Mutating a nanobody against Culicoides CSON006201

The target is the Culicoides protein CSON006201, or possibly one domain of it: MVPSEIQLTSEQKKFITTSWLMIRPALMDHGVHIFVEFFERFPDNQQYFPKFQGVPISKINQFPAVRIHALNLISMFDKTISMFELEGGMEEIARIWEELGQSHKSRSLPKQSFLDIRQVILDYFARVMQLSETHKKSYGTLIDWVYEIFFDRQFS

The starting binder is this nanobody, numbered sequentially along its chain: QVQLQESGGGLVQAGGSLRLSCAASGSISSKSNMGWYRQAPGKEREFVATILGGGDTLYADSVKGRFTISRDNAKNTVYLQMNSLKPEDTAVYYCAVTKLSPPDYGRVYSYWGQGTQVTVSS

The predicted pose of the binder on its target:
């Protein structure tokens, strides 16, 4: 299935690329904060991560498997955003998210879990980068677009 | 707790210059990001400039080449030099800090000043 065109203007893409530089120097730390907040707000989701499902929330940020998972999550966004201005970049973004969706077919993670973490990610980015509501929506549009590609492959 | 106080705003004619200052009280790491945002009446607050903990700077396109952000870590102060001011730069300017060193695991704290008015007459 061919993904729809992303509904971001050139100005919105440039804002995302520029603001993302606030995150890039500390990707691991941001990823870990997102996961800690995710499990604090939506604790039932921890059951879907066998390597750390029994780790207390107070120790989550120290656990090696959490840090690896956190880096993988935030690095997908870093890779995605780095391609916005590249020739063929949007096609490559679609390809890496299709591949990610394929790899998640066997994990039985419910769609609601991805919607839960979307809420956490957006609130986190808005807080850390001091985003306006309009700019927060631009990140939301990006997540929704890559989620469309991801869910199409994961649940197909 | 971090408290931020902006100063240096005022009335200036188009083409003029102003320098904003933001002094932080409390514990601020030299590795924290410090930035400037602005809000015109009836509009959303918008990003202007930030200086990262490592010294790199980021600017909104609307101010690139006209505004310069800098910081003095010894004074816990960030500055915004605003040159070639335009009427559309009229806004309340806010200083903000994002503190990455947590008192707890899941929270990153952002602190805002009370704002300083900048008015650019045509």
């Amino acid at each position: 299935m061919v993904p729809s065109e992303i509904q971001l203007t050139s100005e919105q893409k440039k804002f995302i690329t520029t603001s993302w530089l606030m995150i890039r120097p500390a990707l691991m730390d941001h990823g870990v904060h997102i996961f800690v907040e995710f499990f604090e707000r939506f604790p039932d989701n921890q059951q879907y991560f066998p390597k750390f499902q029994g780790v207390p929330i107070s120790k989550i940020n120290q656990f090696p498997a959490v840090r690896i998972h956190a880096l993988n999550l935030i690095s997908m966004f870093d890779k995605t955003i780095s391609m916005f201005e590249l020739e063929g970049g949007m096609e490559e973004i679609a390809r890496i998210w299709e591949e990610l969706g394929q790899s998640h077919k066997s994990r039985s993670l419910p769609k609601q879990s991805f919607l839960d973490i979307r809420q956490v990610i957006l609130d986190y980015f808005a807080r850390v980068m001091q985003l306006s509501e309009t700019h927060k929506k631009s990140y939301g549009t990006l997540i929704d677009w890559v989620y469309e590609i991801f869910f199409d492959r994961q649940f197909s | 707790q971090v408290q931020l106080q902006e100063s240096g705003g005022g009335l200036v004619q188009a083409g003029g210059s102003l320098r904003l200052s933001c002094a932080a009280s409390g514990s601020i790491s030299s590795k924290s990001n410090m930035g400037w945002y602005r809000q015109a009446p009836g509009k959303e607050r918008e990003f202007v400039a930030t200086i990262l903990g490592g010294g790199d700077t980021l600017y909104a396109d609307s101010v690139k080449g006209r505004f310069t952000i800098s910081r003095d870590n010894a004074k816990n102060t960030v500055y915004l030099q605003m040159n070639s001011l335009k009427p559309e730069d009229t806004a309340v300017y806010y200083c903000a800090v994002t503190k990455l060193s947590p008192p707890d695991y899941g929270r990153v704290y952002s602190y805002w000043g009370q704002g300083t008015q900048v008015t650019v007459s045509s």

All structures and binding effects described here are computed predictions rather than measurements.

The first candidate carries S101→P in the binder's CDR3 loop, and it is predicted to win on binding against the starting design, our initial baseline. The serine has no steady contact, whereas the backbone at P101 hydrogen-bonds to target H33. Proline restricts backbone motion, so it may hold the loop in a useful shape. Although binder R107 loses its salt bridge to target E37 in this model, P101 joins the baseline.

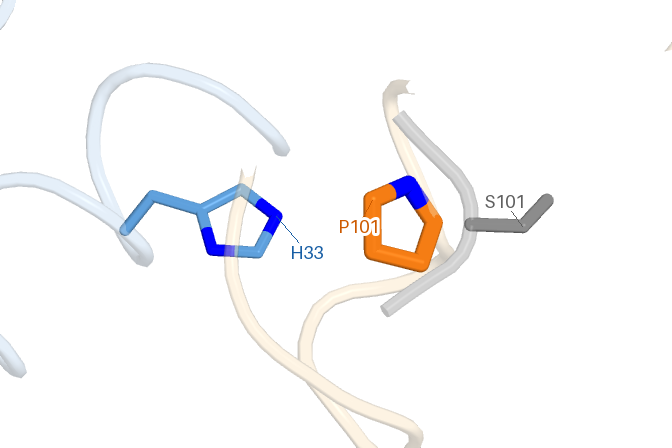
S101→P beside target H33, with the old side chain in gray, the new one in orange and the target in blue. Here and below, any dashes link polar atoms that lie close in one sampled model; the text goes by what most predictions agree on, which may be fewer bonds.

With A96→S, at the base of CDR3, predicted affinity is about the same as the baseline's. The alanine rests against target Q130, and the serine hydrogen-bonds to it. Binder W112 also gains a hydrogen bond to Q130, while binder Y37 loses its own. Rearranging polar partners seems to bring no net benefit, and A96 stays.

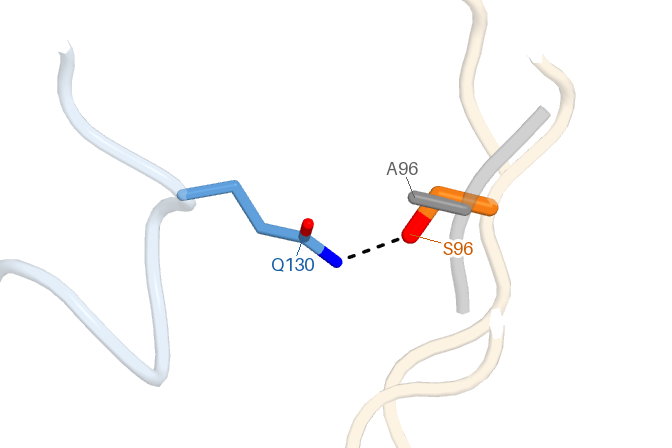
A96→S beside target Q130.

When L58→M is modeled in CDR2, the complex is strongly destabilized. The leucine lies against target L21, but the methionine variant cannot be placed reliably on the target, so its contacts are unknown. Both residues are hydrophobic, which suggests that a longer, more flexible chain is a poor substitute for a branched one here. The mutation is dropped.

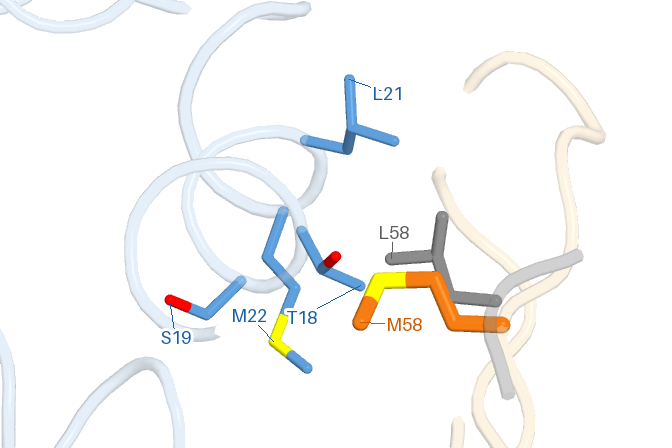
L58→M with target T18, S19, L21 and M22.

At the same position, L58→I likely wins on predicted binding. Isoleucine keeps the contact with target L21 and adds target M22, although binder N33 loses a hydrogen bond to the M22 backbone. Moving the branch closer to the backbone may fit this hydrophobic patch better at no cost in size. I58 is carried forward with P101.

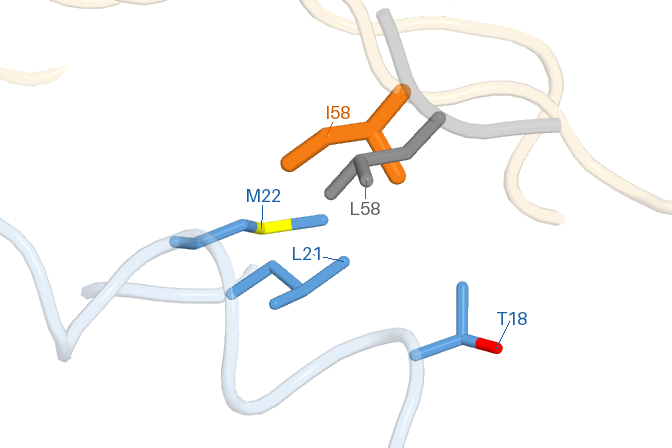
L58→I with target T18, L21 and M22.

The reversion P101→S gives a lower computed affinity than the baseline. The backbone hydrogen bond to target H33 disappears, and gains elsewhere, including a bond from binder Y37 to the backbone of target M129, apparently fail to compensate. Undoing a mutation shows whether it still matters in a new background, and P101 keeps its place alongside I58.

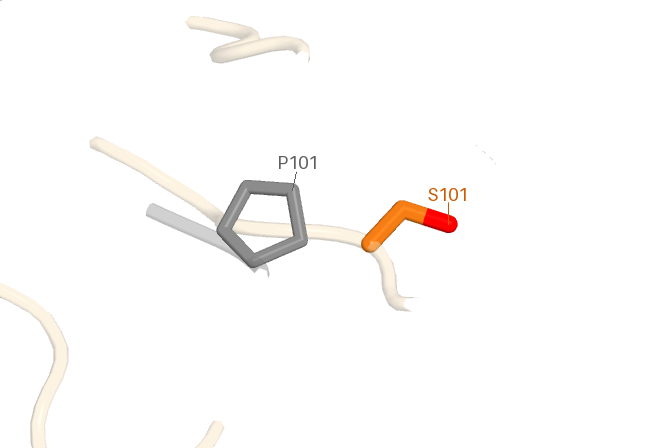
P101→S, with the old binder laid onto the new pose and no target residue near enough to draw.

Modeling S110→R in CDR3 destabilizes the complex severely. The serine hydrogen-bonds to target Q130 and to the backbone of target R127, while the arginine variant yields no trustworthy binding arrangement. Arginine may be too large for this spot, and it would bring positive charge near R127. The baseline keeps S110.

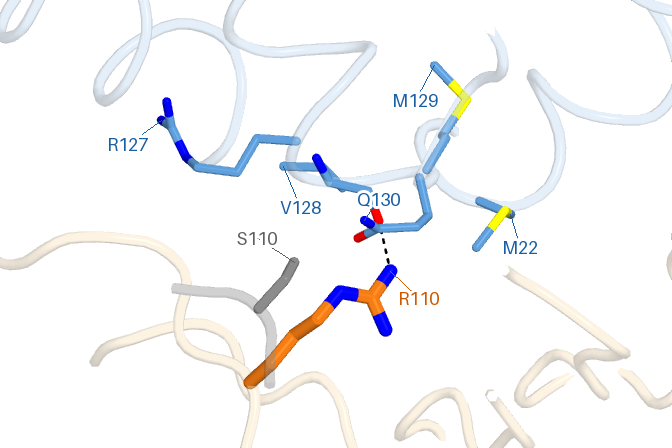
S110→R with target M22, R127, V128, M129 and Q130.

Against the baseline, G106→N in CDR3 is predicted to lose heavily. Either residue only grazes target H33, so local contacts do not explain the result. Farther away, binder L52 and I58 gain packing, but binder E44 parts from target S132 and binder P103 from target D29. Glycine may allow a loop shape that asparagine disturbs, and it is retained.

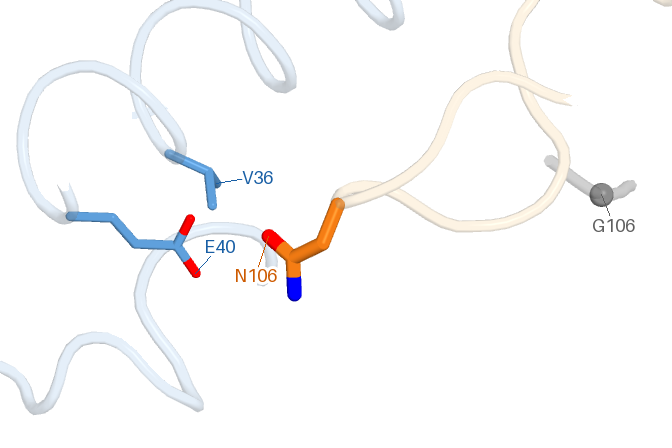
G106→N with target V36 and E40, the old binder laid onto the new pose.

The computed affinity of the CDR3 variant R107→E is far lower than the baseline's. In the current baseline model, the arginine forms a salt bridge with target E37, despite lying near the positive target R127. The variant has no dependable pose, but a reasonable inference is that reversing the charge turns attraction to E37 into repulsion. R107 stays.

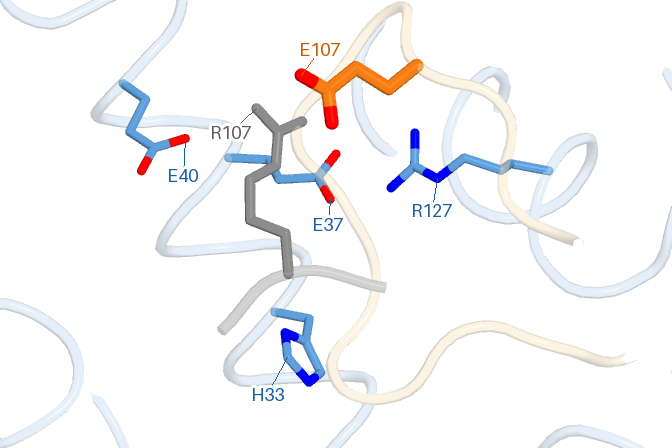
R107→E with target H33, E37, E40 and R127, the variant laid onto the earlier design's pose.

When L52→I is modeled in CDR2, the complex is destabilized. The leucine only brushes target L21, M22 and P25, whereas the isoleucine settles against M22 and P25. The contacts therefore do not account for the loss, a reminder that closer packing need not make a better design. L52 is kept.

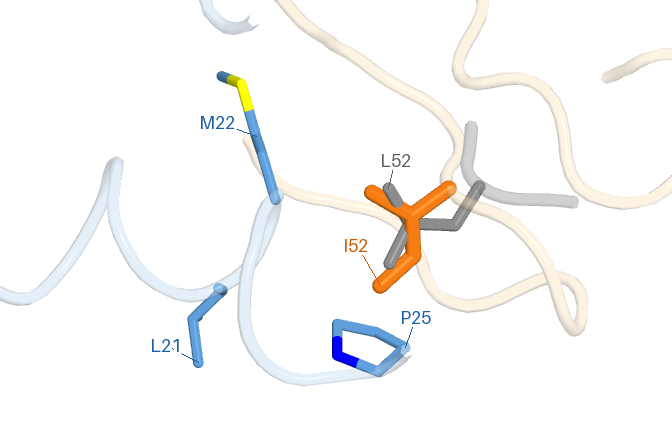
L52→I with target L21, M22 and P25.

Back in CDR3, R107→Y is expected to lose to the baseline on binding. Tyrosine lies against target E37 and R127 and hydrogen-bonds to the latter, while the backbone of binder G106 gains a bond to target H33. The salt bridge to E37 is gone, however. The neutral contacts seem to be worth less than the charge they replace, so the arginine remains.

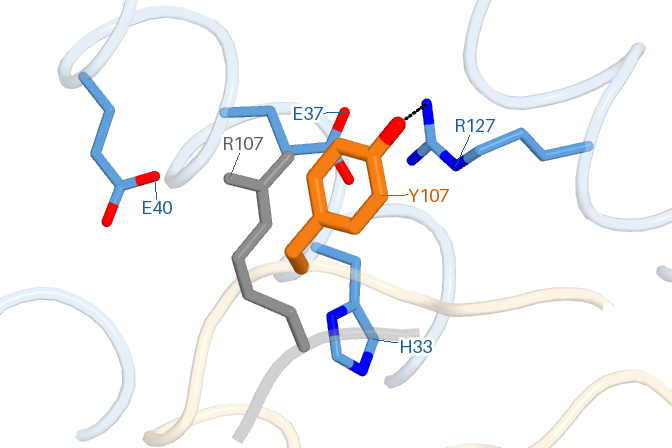
R107→Y with target H33, E37, E40 and R127.

For S110→Q, predicted affinity falls far below the baseline's. Glutamine leans on target R127 but reproduces neither the serine's hydrogen bond to that residue's backbone nor its bond to target Q130. Since neutral glutamine and charged arginine both fare badly, side-chain length is a likelier common cause than charge. The baseline is unchanged.

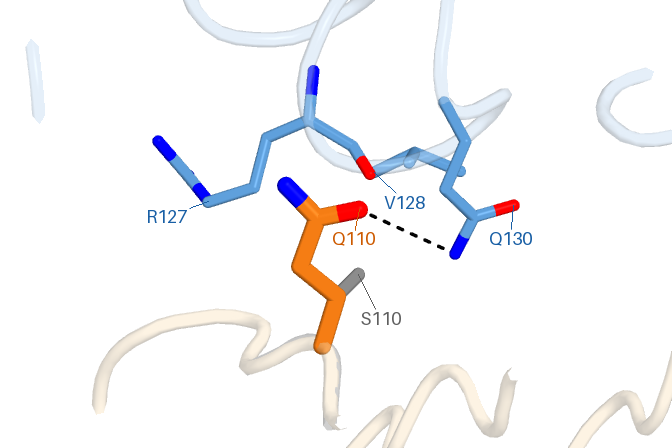
S110→Q with target R127, V128 and Q130.

With T98→V modeled in CDR3, the complex is greatly stabilized. The threonine touches target V128 and hydrogen-bonds to its backbone and to target Q130. Valine, similar in shape but with a methyl in place of the hydroxyl, simply packs against both residues. Binder Y37 gains a bond to the backbone of target M129, and binder T50 and L52 close onto target M22, while binder S110 loses its hydrogen bonds.

A buried hydroxyl must give up its bonds to water, so a nonpolar group may sit more comfortably beside V128 and let the surrounding interface settle. V98 joins I58 and P101 in the baseline.

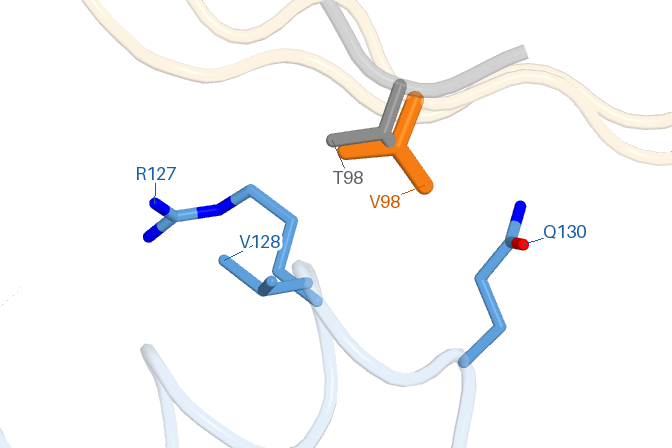
T98→V with target R127, V128 and Q130.

Against this new baseline, Y111→K in CDR3 is predicted to lose by a wide margin. The tyrosine's backbone hydrogen-bonds to target Q130, whereas the lysine makes no lasting contact. Binder V98 also loses Q130, and binder T50 and L52 lose target M22. Because the original bond comes from the backbone, the ring may matter indirectly, by supporting the loop. Y111 stays.

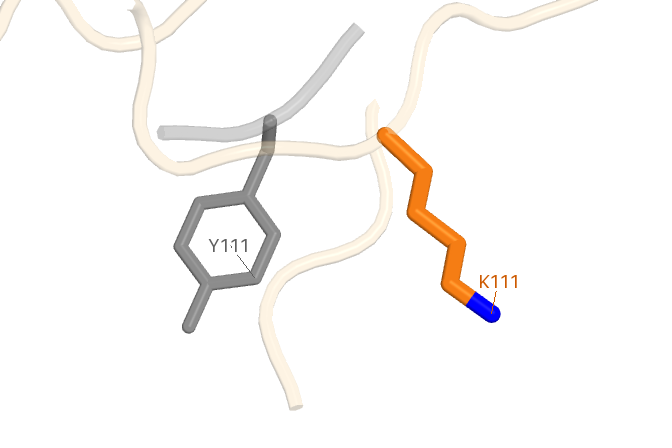
Y111→K, with the old binder laid onto the new pose and no target residue within drawing range.

The K99→E variant has about the same computed affinity as the baseline. Neither residue at this CDR3 position makes steady contact with the target, which probably explains why even a charge reversal is tolerated. With nothing gained, K99 is kept.

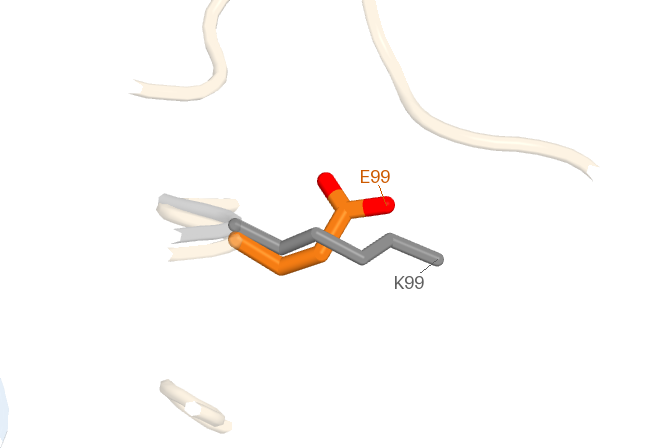
K99→E, with no target residue close enough to show.

Modeling P103→F in CDR3 leaves the complex less stable. The proline nestles against target D29, V32 and H33, and its backbone hydrogen-bonds to target N61. Phenylalanine merely skims H33. Binder L100 also loses target H30, and binder D104 comes near the like-charged target D29. The larger residue probably reshapes a loop that proline keeps well fitted, so P103 remains.

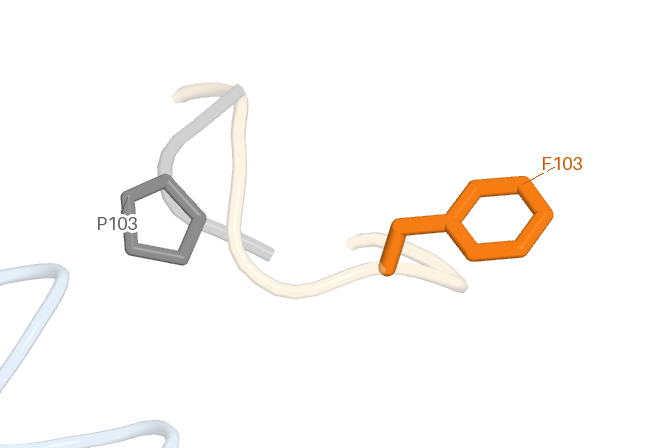
P103→F, with the old binder laid onto the new pose and no target residue near enough to appear.

Compared with the baseline, V108→Y in CDR3 likely loses on predicted binding. Tyrosine preserves the valine's contacts with target H33, Y124 and V128, adds target H30, and bonds through its backbone to target R127. Its neighbors give ground, though: binder L100 loses H30, P101 its bond to H33, and P103 its contact with target D29. The ring may crowd the rest of the loop away, and the valine is retained.

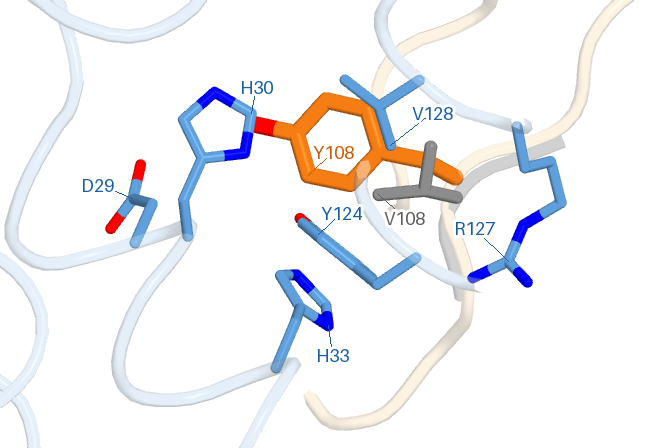
V108→Y with target D29, H30, H33, Y124, R127 and V128.

With R107→K, expected affinity is essentially level with the baseline's. In this baseline the arginine pairs with target E40, and lysine forms the same salt bridge. Taken with the glutamate and tyrosine candidates, this suggests that positive charge matters more than the particular group carrying it. The tie leaves R107 in place.

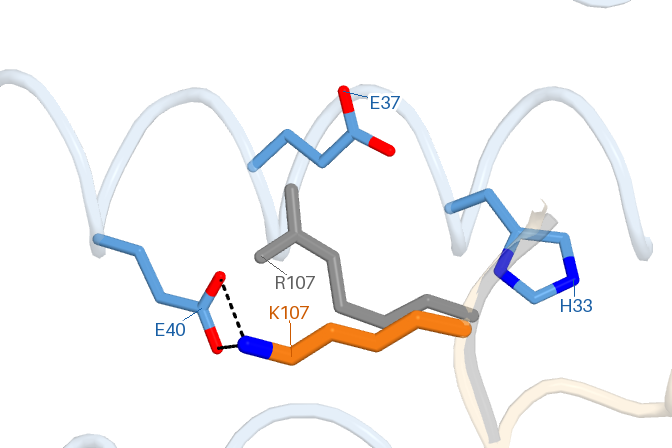
R107→K with target H33, E37 and E40.

When V108→H is modeled, the complex is sharply destabilized. Histidine holds none of the valine's contacts with target H33, Y124 and V128, and the binder shifts on the target. Binder P102 and Y105 now meet H33, while binder P101 loses its bond there and binder T50 leaves target M22. As with tyrosine, a ring seems ill suited to this site, and histidine's polarity may add to the cost. V108 stays.

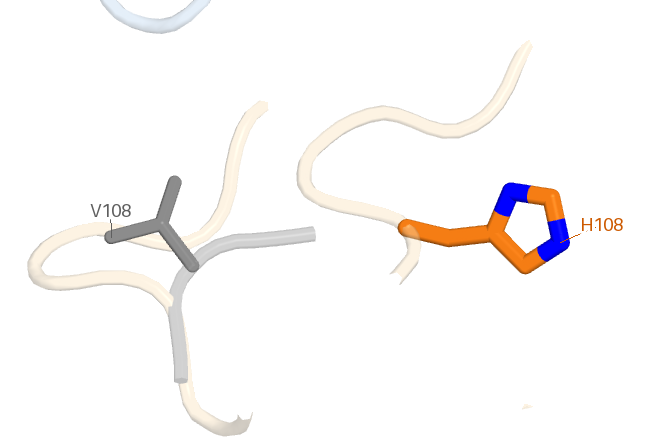
V108→H, with the old binder laid onto the new pose and no target residue close enough to draw.

The best design overall carries L58→I, T98→V and S101→P. It has a confidently modeled interface and is predicted to bind far better than the starting nanobody.

Its sequence is: QVQLQESGGGLVQAGGSLRLSCAASGSISSKSNMGWYRQAPGKEREFVATILGGGDTIYADSVKGRFTISRDNAKNTVYLQMNSLKPEDTAVYYCAVVKLPPPDYGRVYSYWGQGTQVTVSS

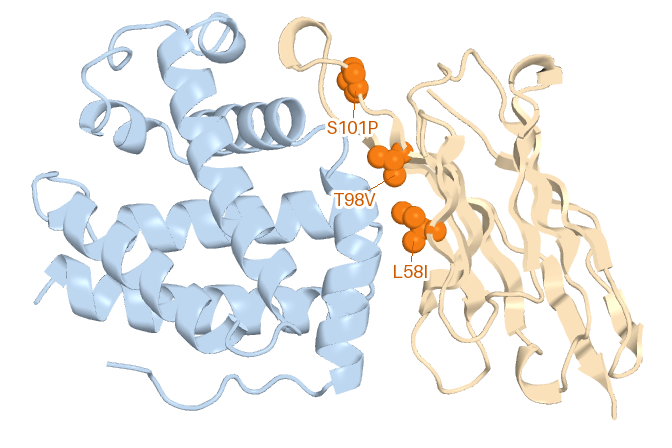
The whole final complex, with the target in pale blue, the binder in pale orange and the mutated side chains I58, V98 and P101 as orange spheres.

Against this target, the predictions favor compact, nonpolar side chains at the main packing sites. The target's L21, M22 and P25 patch is covered by binder F47, T50, L52 and I58. Shape matters there position by position: isoleucine is preferred at 58 and leucine at 52, while methionine at 58 does badly.

Around target R127 to Q130, the models favor valine at binder position 98, a small serine at 110 and tyrosine at 111. Framework residues Y37 and W112 support this region, and binder E44 hydrogen-bonds to target S132 and T134 nearby. Along the target helix from D29 to H33, the preferred binder presents L100, prolines at 101 and 103, and a valine at 108 that also reaches target Y124 and V128. Glycine is favored at 106, and a positive arginine or lysine at 107, near target E37 and E40.

The predictions argue against long side chains at binder position 110, aromatic rings at 103 or 108, lysine at 111, and removing or reversing the charge at 107. Serine at 96 and glutamate at 99 are tolerated without benefit. Extra contacts at a single residue are a poor guide on their own, and the favored mutations are small changes in shape or polarity that leave most of the surrounding interface in place.